# Nanobody variants against a DUF2493 domain-containing protein

The target is a DUF2493 domain-containing protein from Pelotomaculum sp., and the sequence used may be a single domain of it.

Target sequence: MIVIICGDRNWTDEDTIDEYIKTLPPNSTIIHGNYRGVDKKAAKLGTLRGHRVIPMDAEWSKYRRGAGPIRNRRMLEEGQPDLVVAFHDDLSRSKGTADMLGQAEARGIPTEVRRSKQY

Starting nanobody: QLQLVESGGGLVQAGGSLRLSCTASGFANLMGWFRQGPGKEREFVASIAWHGGTTYYADSVKGRFTISRDNAKNTLYLQMNSLKSEDTAVYYCAAARRFYIDEVSSESGFNYWGKGTRVTVSS

Predicted starting complex, target first:
């Protein structure tokens, strides 16, 4: 299974991420934007559980504000994911996470949002 | 804009069965059924996620109703067995393209609604 994991740059609730990653089939692939918070935590947890982890950095120096959306498009085009999962308590506070979900939805790729336990 | 059209409502005797359908005009990740009985607030019946086909049921219908979907046809179904008079309601199809996993059984988790189909269960 190929999944994009994205979400809150300030996420601290590793348990909710691990609870999701536990459900993945063996030898799944996790694609992420390699940013702080959800991305880095998902990469760590995915590696610990034996999944393939593929970071896709945004090119901030080349594109500045456009770097995030361009990277999100690349994750969809190059990754060909089965699902996009976001970890965020309030999507109105994150243009990056909302953009990732919106691009996936426009392509008919399923999306799912999970909240922290403290939500 | 996603459009939802329900069908299959009607009059049925208690103990009987009925199958509702809902056709969506496009992709929806979460789809579900709500109902509103006479003089009551609208309540959750069942929902089903696109990924993995995970199902959720209200306690009052669990074991009697079965939700399913045909993703190729963008169609949602509700098989209603062992019907009771308290199942009499207008049944609404609902959907969301994006949903929160903790809102799969609440109205706030659904952004698109059908006009409803009436089910009457006679004693």
């Amino acid at each position: 299974m190929i999944v994009i994991i994205c979400g809150d740059r300030n996420w601290t609730d590793e348990d909710t991420i691990d609870e999701y990653i536990k459900t993945l089939p063996p030898n799944s692939t996790i694609i992420h934007g390699n940013y702080r918070g959800v991305d880095k935590k998902a990469a760590k947890l995915g590696t610990l559980r034996g999944h393939r982890v593929i970071p896709m950095d945004a090119e901030w120096s080349k594109y500045r504000r456009g770097a995030g959306p361009i990277r999100n498009r690349r994750m969809l085009e190059e990754g060909q994911p089965d699902l996009v999962v976001a970890f965020h308590d309030d999507l109105s506070r994150s243009k990056g996470t909302a953009d990732m979900l919106g691009q996936a939805e426009a392509r008919g790729i399923p999306t799912e949002v999970r909240r922290s336990k403290q939500y | 804009q996603l459009q939802l059209v329900e069908s299959g409502g009607g009059l049925v005797q208690a103990g009987g069965s009925l199958r509702l359908s809902c056709t969506a005009s496009g992709f929806a990740n979460l789809m579900g059924w709500f109902r509103q009985g006479p003089g009551k607030e609208r309540e959750f019946v069942a929902s089903i996620a696109w990924h993995g086909g995970t199902t959720y049921y209200a306690d009052s219908v669990k074991g009697r109703f079965t939700i399913s979907r045909d993703n190729a046809k963008n169609t949602l179904y509700l098989q209603m067995n062992s019907l009771k008079s308290e199942d009499t309601a207008v049944y609404y199809c609902a959907a969301a393209r994006r949903f929160y996993i903790d809102e799969v059984s609440s109205e706030s988790g659904f952004n698109y609604w059908g006009k409803g189909t009436r089910v009457t269960v006679s004693s």

The site centres on a target strand running from Thr111 to Arg114, with Pro110 in the loop before it and Arg115 in the loop after it. Leu91 and Glu105 lie in nearby helices. The binder lays its CDR3 loop, through residues 97 to 103, along this strand, while its Phe27, Asn29 and Trp50 gather around target Pro110. Numbering is sequential along each chain and follows no antibody scheme.

All structures are model-generated, and effects on binding are predicted from them rather than measured. Each trial makes its swaps in the incumbent, the best binder so far, and is compared with it.

## Trial 1: Tyr100→Gln

Binder Tyr100 rests against target Val113 and Arg115. With glutamine in its place, the design comes out behind in the prediction, and the swap is dropped. The variant has no reliable pose, but a smaller, flexible amide probably cannot replace the ring's broad packing surface.

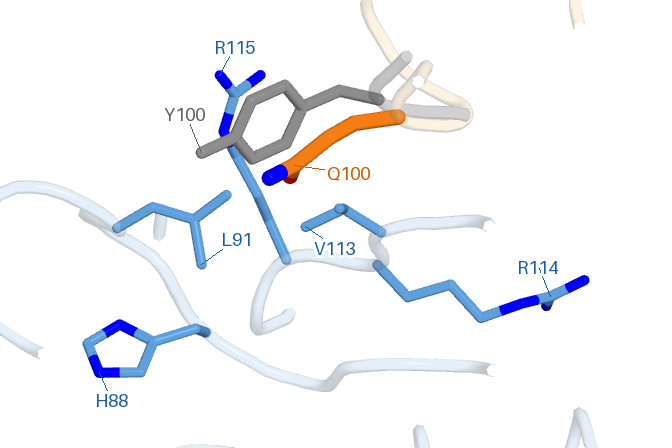
Tyr100→Gln is overlaid on the incumbent's pose near target Leu91, Val113 and Arg115, with the old side chain gray, the new one orange and target residues blue. These views use one predicted model apiece and draw its polar contacts as dashes; the discussion ignores those that don't recur across predictions.

## Trial 2: Asp102→Leu

Asp102, further along CDR3, touches target Arg115 and forms a salt bridge with it. The prediction puts leucine behind, so aspartate stays. No dependable placement emerges, and the likely cost is the loss of a negative charge beside the arginine.

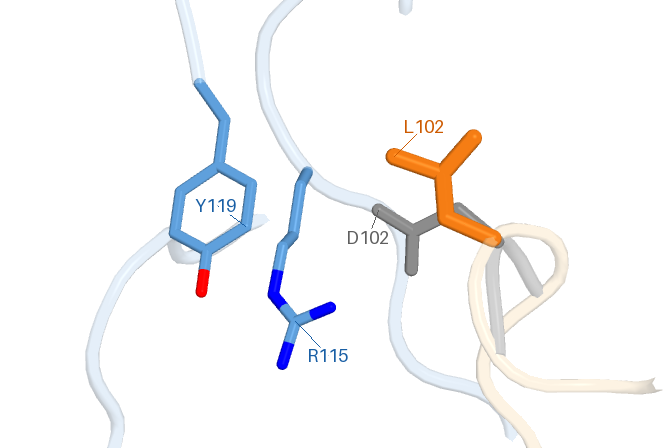
Asp102→Leu is laid onto the incumbent's pose beside target Arg115 and Tyr119.

## Trial 3: Tyr100→Arg

Arginine replaces the binder ring that lies against target Val113 and Arg115. This variant falls behind the incumbent and is set aside. Its contacts are uncertain, though it may suffer both from losing the ring and from bringing a positive charge near Arg115.

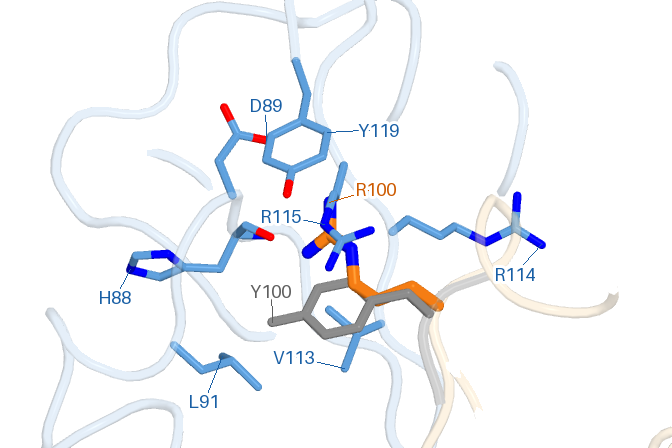
Tyr100→Arg is superimposed on the incumbent's pose among target Asp89, Leu91, Val113 and Arg115.

## Trial 4: Asp102→Trp

The binder aspartate paired with target Arg115 becomes a large aromatic residue. Tryptophan comes out behind in the prediction and is not kept. The model cannot place this variant with confidence. An indole can stack on arginine, but here that seems a poor substitute for a salt bridge.

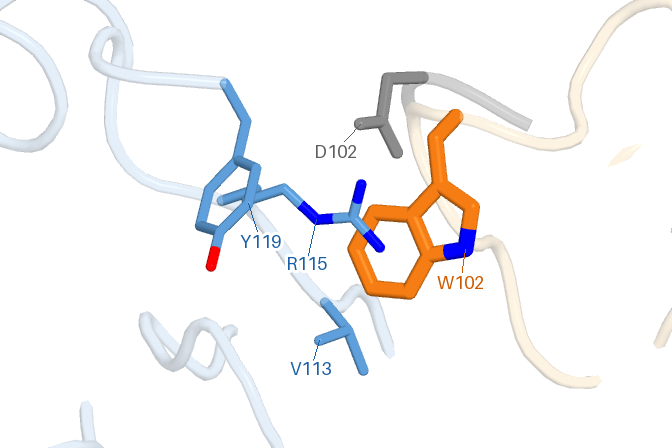
Asp102→Trp appears with target Val113, Arg115 and Tyr119.

## Trial 5: Arg98→Met

Binder Arg98 reaches across target Leu91, Leu101, Glu105 and Val113, forming a salt bridge with Glu105. The methionine variant lands behind, leaving the incumbent unchanged. Its pose is unresolved. Methionine keeps a long, flexible chain, so it plausibly gives up a polar interaction while offering little in return.

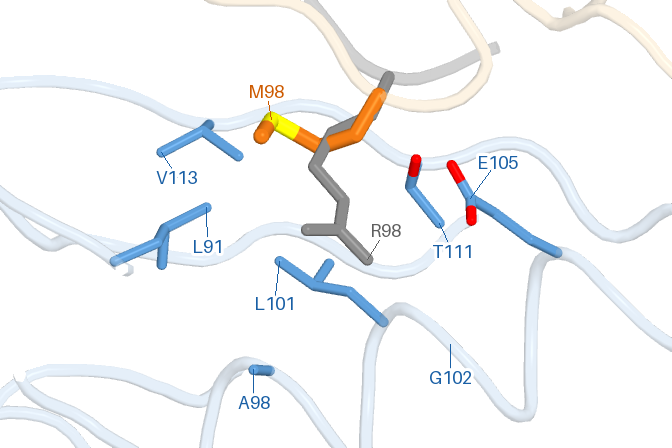
Arg98→Met is shown among target Leu91, Leu101, Glu105 and Val113.

## Trial 6: Asp102→Lys

This swap reverses the charge of binder Asp102, a salt-bridge partner of target Arg115. Lysine trails in the prediction and is discarded. There is no trustworthy pose to inspect, but turning an attraction into a repulsion is a likely cause.

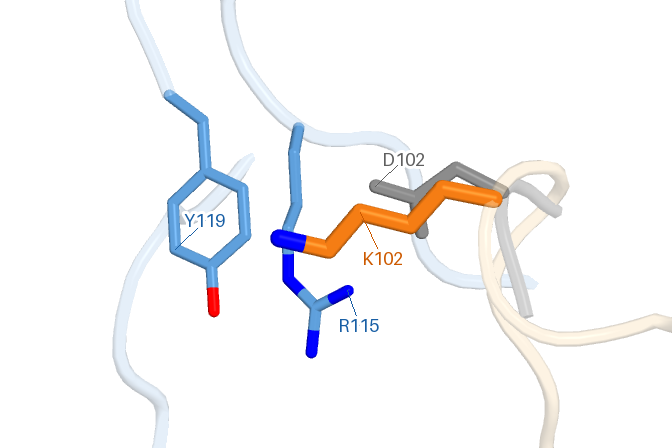
Asp102→Lys is overlaid on the incumbent's pose next to target Arg115 and Tyr119.

## Trial 7: Asp102→Glu and Glu103→Asn

Binder Asp102 and Glu103 both form salt bridges with target Arg115, and these swaps lengthen the first and neutralize the second. Together they come out behind, and neither is retained. The new contacts cannot be assigned reliably. Altered reach at 102, lost charge at 103 or both could be responsible.

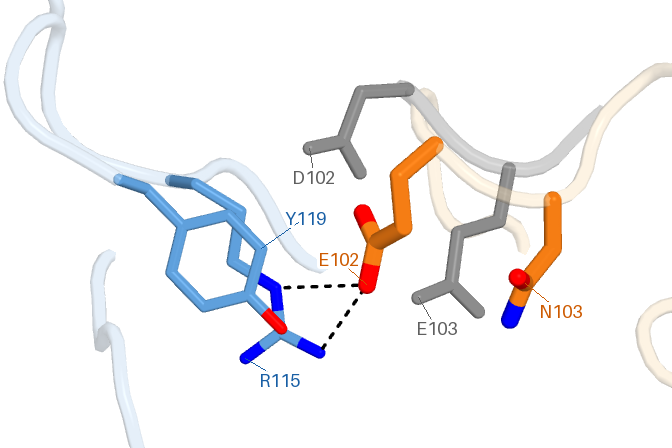
Asp102→Glu and Glu103→Asn are drawn with target Arg115 and Tyr119.

## Trial 8: Asn29→Ser and Arg98→Thr

Asn29, in the binder's CDR1, touches target Pro110 and hydrogen-bonds to the backbone of Thr111. Binder Arg98 spans target Leu91, Leu101 and Val113 and pairs with Glu105. The double swap comes out far ahead in the prediction and becomes the incumbent.

Ser29 keeps the bond to Thr111 without touching Pro110. Thr98 gives up the salt bridge, still touches Glu105 and adds a hydrogen bond to Thr111. Elsewhere, binder Arg97 now meets Glu105, and binder Tyr100 hydrogen-bonds to the backbone of Leu91. Short hydroxyl side chains may let the loops settle against the strand, although neither swap can be credited alone.

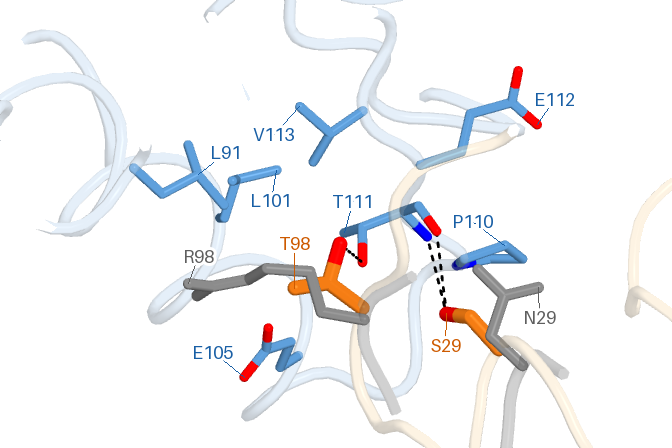
Asn29→Ser and Arg98→Thr are shown near target Glu105, Pro110, Thr111 and Val113.

## Trial 9: Phe99→Ser

Binder Phe99 leans its ring on target Glu112 and shares a backbone hydrogen bond with Val113. Serine moves the design ahead and is carried forward.

Ser99 bonds backbone to backbone with both Thr111 and Val113. Binder Phe27 gains contact with target Ile109, binder His51 with Pro110, and binder Thr98 with Thr111. In exchange, Thr98 leaves Glu105, and binder Tyr100 loses its packing and hydrogen bond with target Leu91. Removing the bulky ring probably allows closer pairing with the strand, which appears to outweigh those losses.

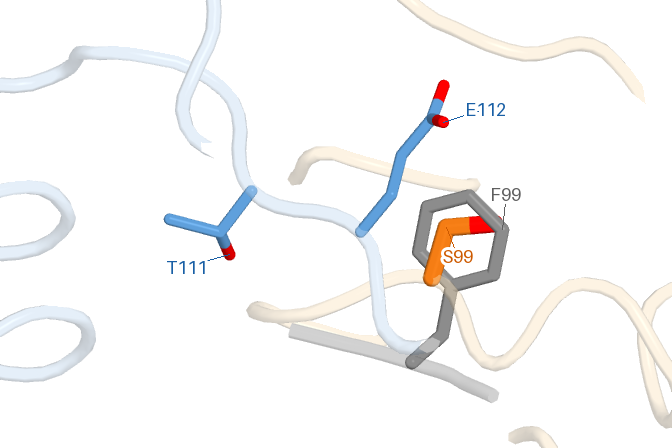
Phe99→Ser is seen beside target Thr111 and Glu112.

## Trial 10: Ser99→Gly

Glycine removes the side chain of binder Ser99, whose backbone pairs with target Thr111 and Val113. The variant drops far behind in the prediction, so serine remains. No convincing pose is found. Glycine can make the same backbone bonds, but its flexibility may make the paired conformation harder to hold.

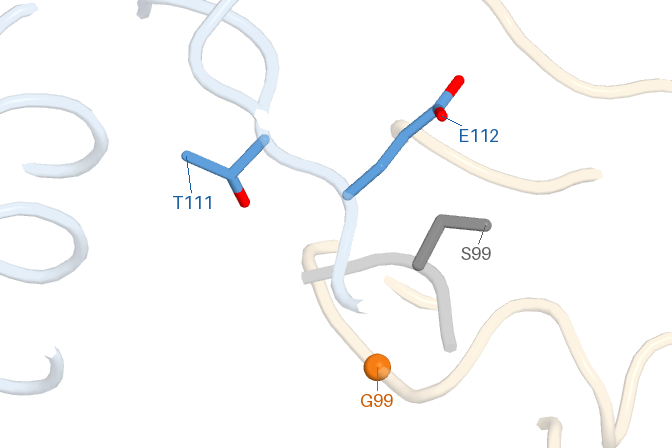
Ser99→Gly is drawn with target Thr111 and Glu112.

## Trial 11: Phe27→Tyr and Ser99→Arg

Binder Phe27 covers target Gly108, Ile109 and Pro110, while binder Ser99 pairs with Thr111 and Val113. The combination comes out far behind, and the incumbent stands. With the pose uncertain and the swaps made together, the cause stays open. The added hydroxyl may fit poorly against the target loop, or arginine may restore unhelpful bulk at 99.

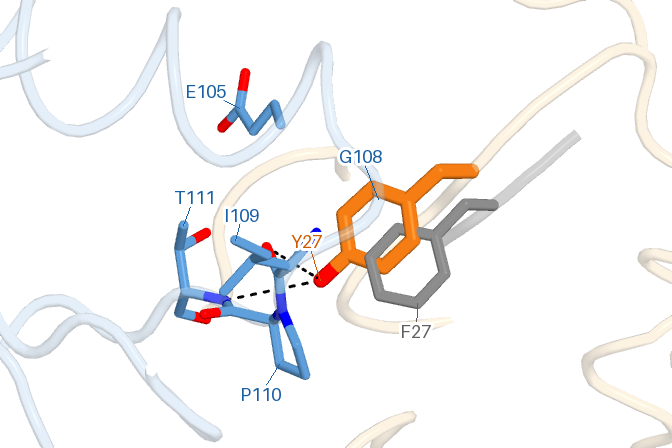
Phe27→Tyr is shown with target Glu105, Gly108, Ile109 and Pro110.

## Trial 12: Tyr100→Ala

Binder Tyr100, still lying against target Val113 and Arg115, is cut back to a methyl side chain. The prediction leaves alanine far behind, and tyrosine is retained. As with glutamine and arginine here, the binder cannot be placed reliably, which suggests that the ring helps seat CDR3.

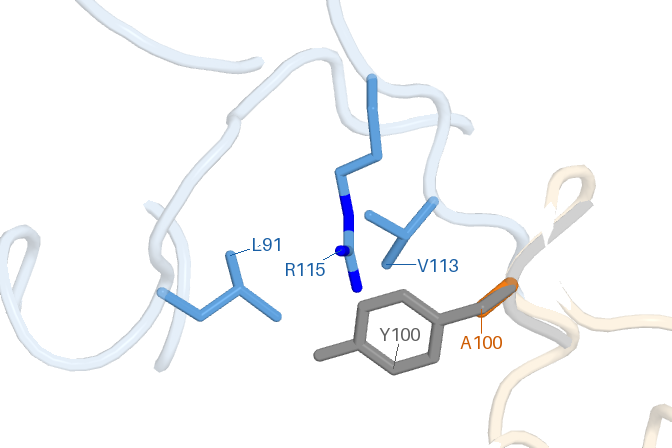
Tyr100→Ala appears near target Leu91, Val113 and Arg115.

## Trial 13: Thr98→Val

Binder Thr98 touches target Thr111 and hydrogen-bonds to it. Valine has nearly the same shape, with a methyl in place of the hydroxyl. It comes out behind and is not adopted. Val98 contacts target Glu105, Thr111 and Val113 but lacks the hydrogen bond, so that bond seems to be worth more than the wider packing.

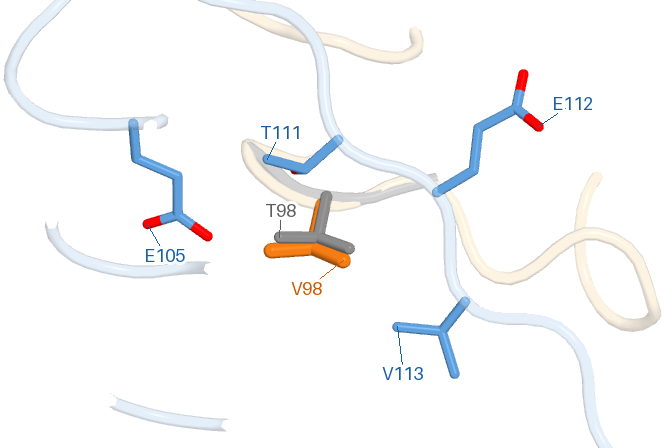
Thr98→Val is shown among target Glu105, Thr111, Glu112 and Val113.

## Trial 14: Ser99→Pro

Proline replaces binder Ser99, the backbone partner of target Thr111 and Val113. The design finishes far behind in the prediction, and the swap is dropped.

Pro99 keeps the bond to Val113 but loses the one to Thr111, probably because proline has no backbone NH to donate. Binder His51 no longer rests on Pro110, nor binder Thr98 on Thr111. Thr98 instead touches target Leu101 and bonds through its backbone to Glu105, while binder Tyr100 regains its bond to the Leu91 backbone. These gains apparently do not make up for the disrupted strand pairing.

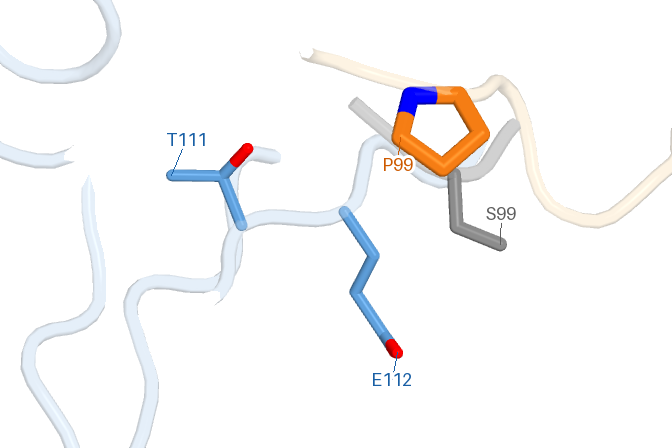
Ser99→Pro is seen next to target Thr111 and Glu112.

## Trial 15: Trp50→Arg

Trp50, in the binder's CDR2, sits against target Pro110. Arginine comes out ahead in the prediction and joins the incumbent. Arg50 still touches Pro110, and binder Phe27 gains contact with target Glu105. No new salt bridge appears, so the contacts do not clearly explain the result, though a small shift of the neighbouring loops may contribute.

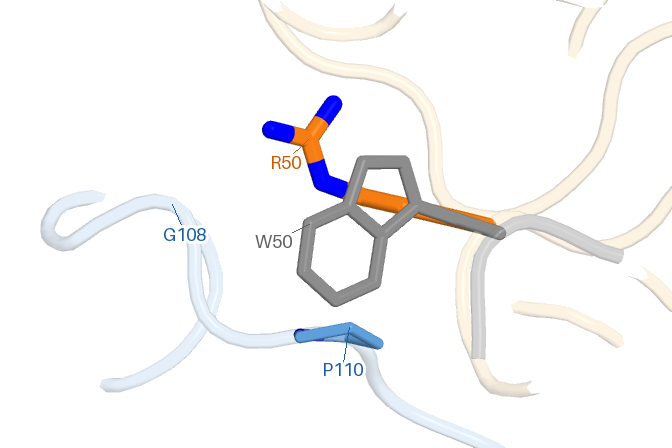
Trp50→Arg is drawn beside target Gly108 and Pro110.

## The final design

The best design of the series carries Asn29→Ser, Trp50→Arg, Arg98→Thr and Phe99→Ser. It comes out far ahead of the start in the prediction, with a confidently modelled interface.

Final sequence: QLQLVESGGGLVQAGGSLRLSCTASGFASLMGWFRQGPGKEREFVASIARHGGTTYYADSVKGRFTISRDNAKNTLYLQMNSLKSEDTAVYYCAAARTSYIDEVSSESGFNYWGKGTRVTVSS

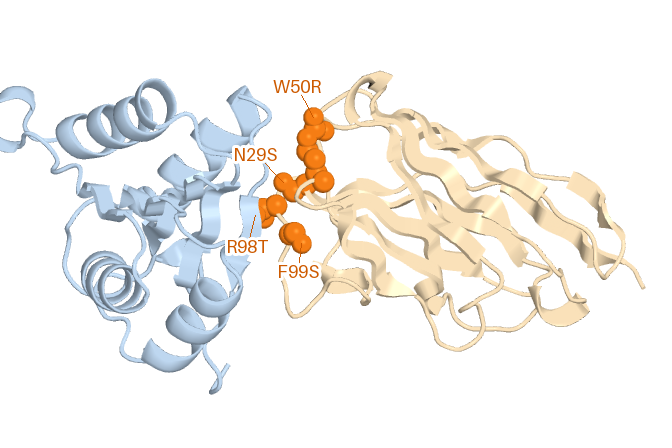
The whole final complex shows the target in pale blue and the binder in pale orange, with side chains that differ from the start as orange spheres.

## What this target wants from a binder

The predictions favor a CDR3 that pairs closely with the target strand, using the backbone of binder residues 97, 99 and 101 to hydrogen-bond with Thr111 and Val113. Small hydroxyl side chains suit the middle of this stretch: threonine at 98, which bonds to Thr111, and serine at 99. Further along, they favor tyrosine at 100 against target Val113 and Arg115, and the acidic pair Asp102 and Glu103 facing Arg115.

Around target Pro110, the favored binder places Phe27, Arg50 and His51, with His51 also reaching target Met1 and Leu83 and binder Ser29 bonding to the Thr111 backbone. Of these, only arginine at 50 is supported by a swap made on its own.

The predictions argue against glycine, proline or a bulky ring at 99, and against nonpolar methionine or valine at 98. They also disfavor removing the ring at 100 or putting a hydrophobic or positive side chain at 102. Where contacts trade off, they favor keeping hydrogen bonds to the target strand over adding contacts with the nearby helices.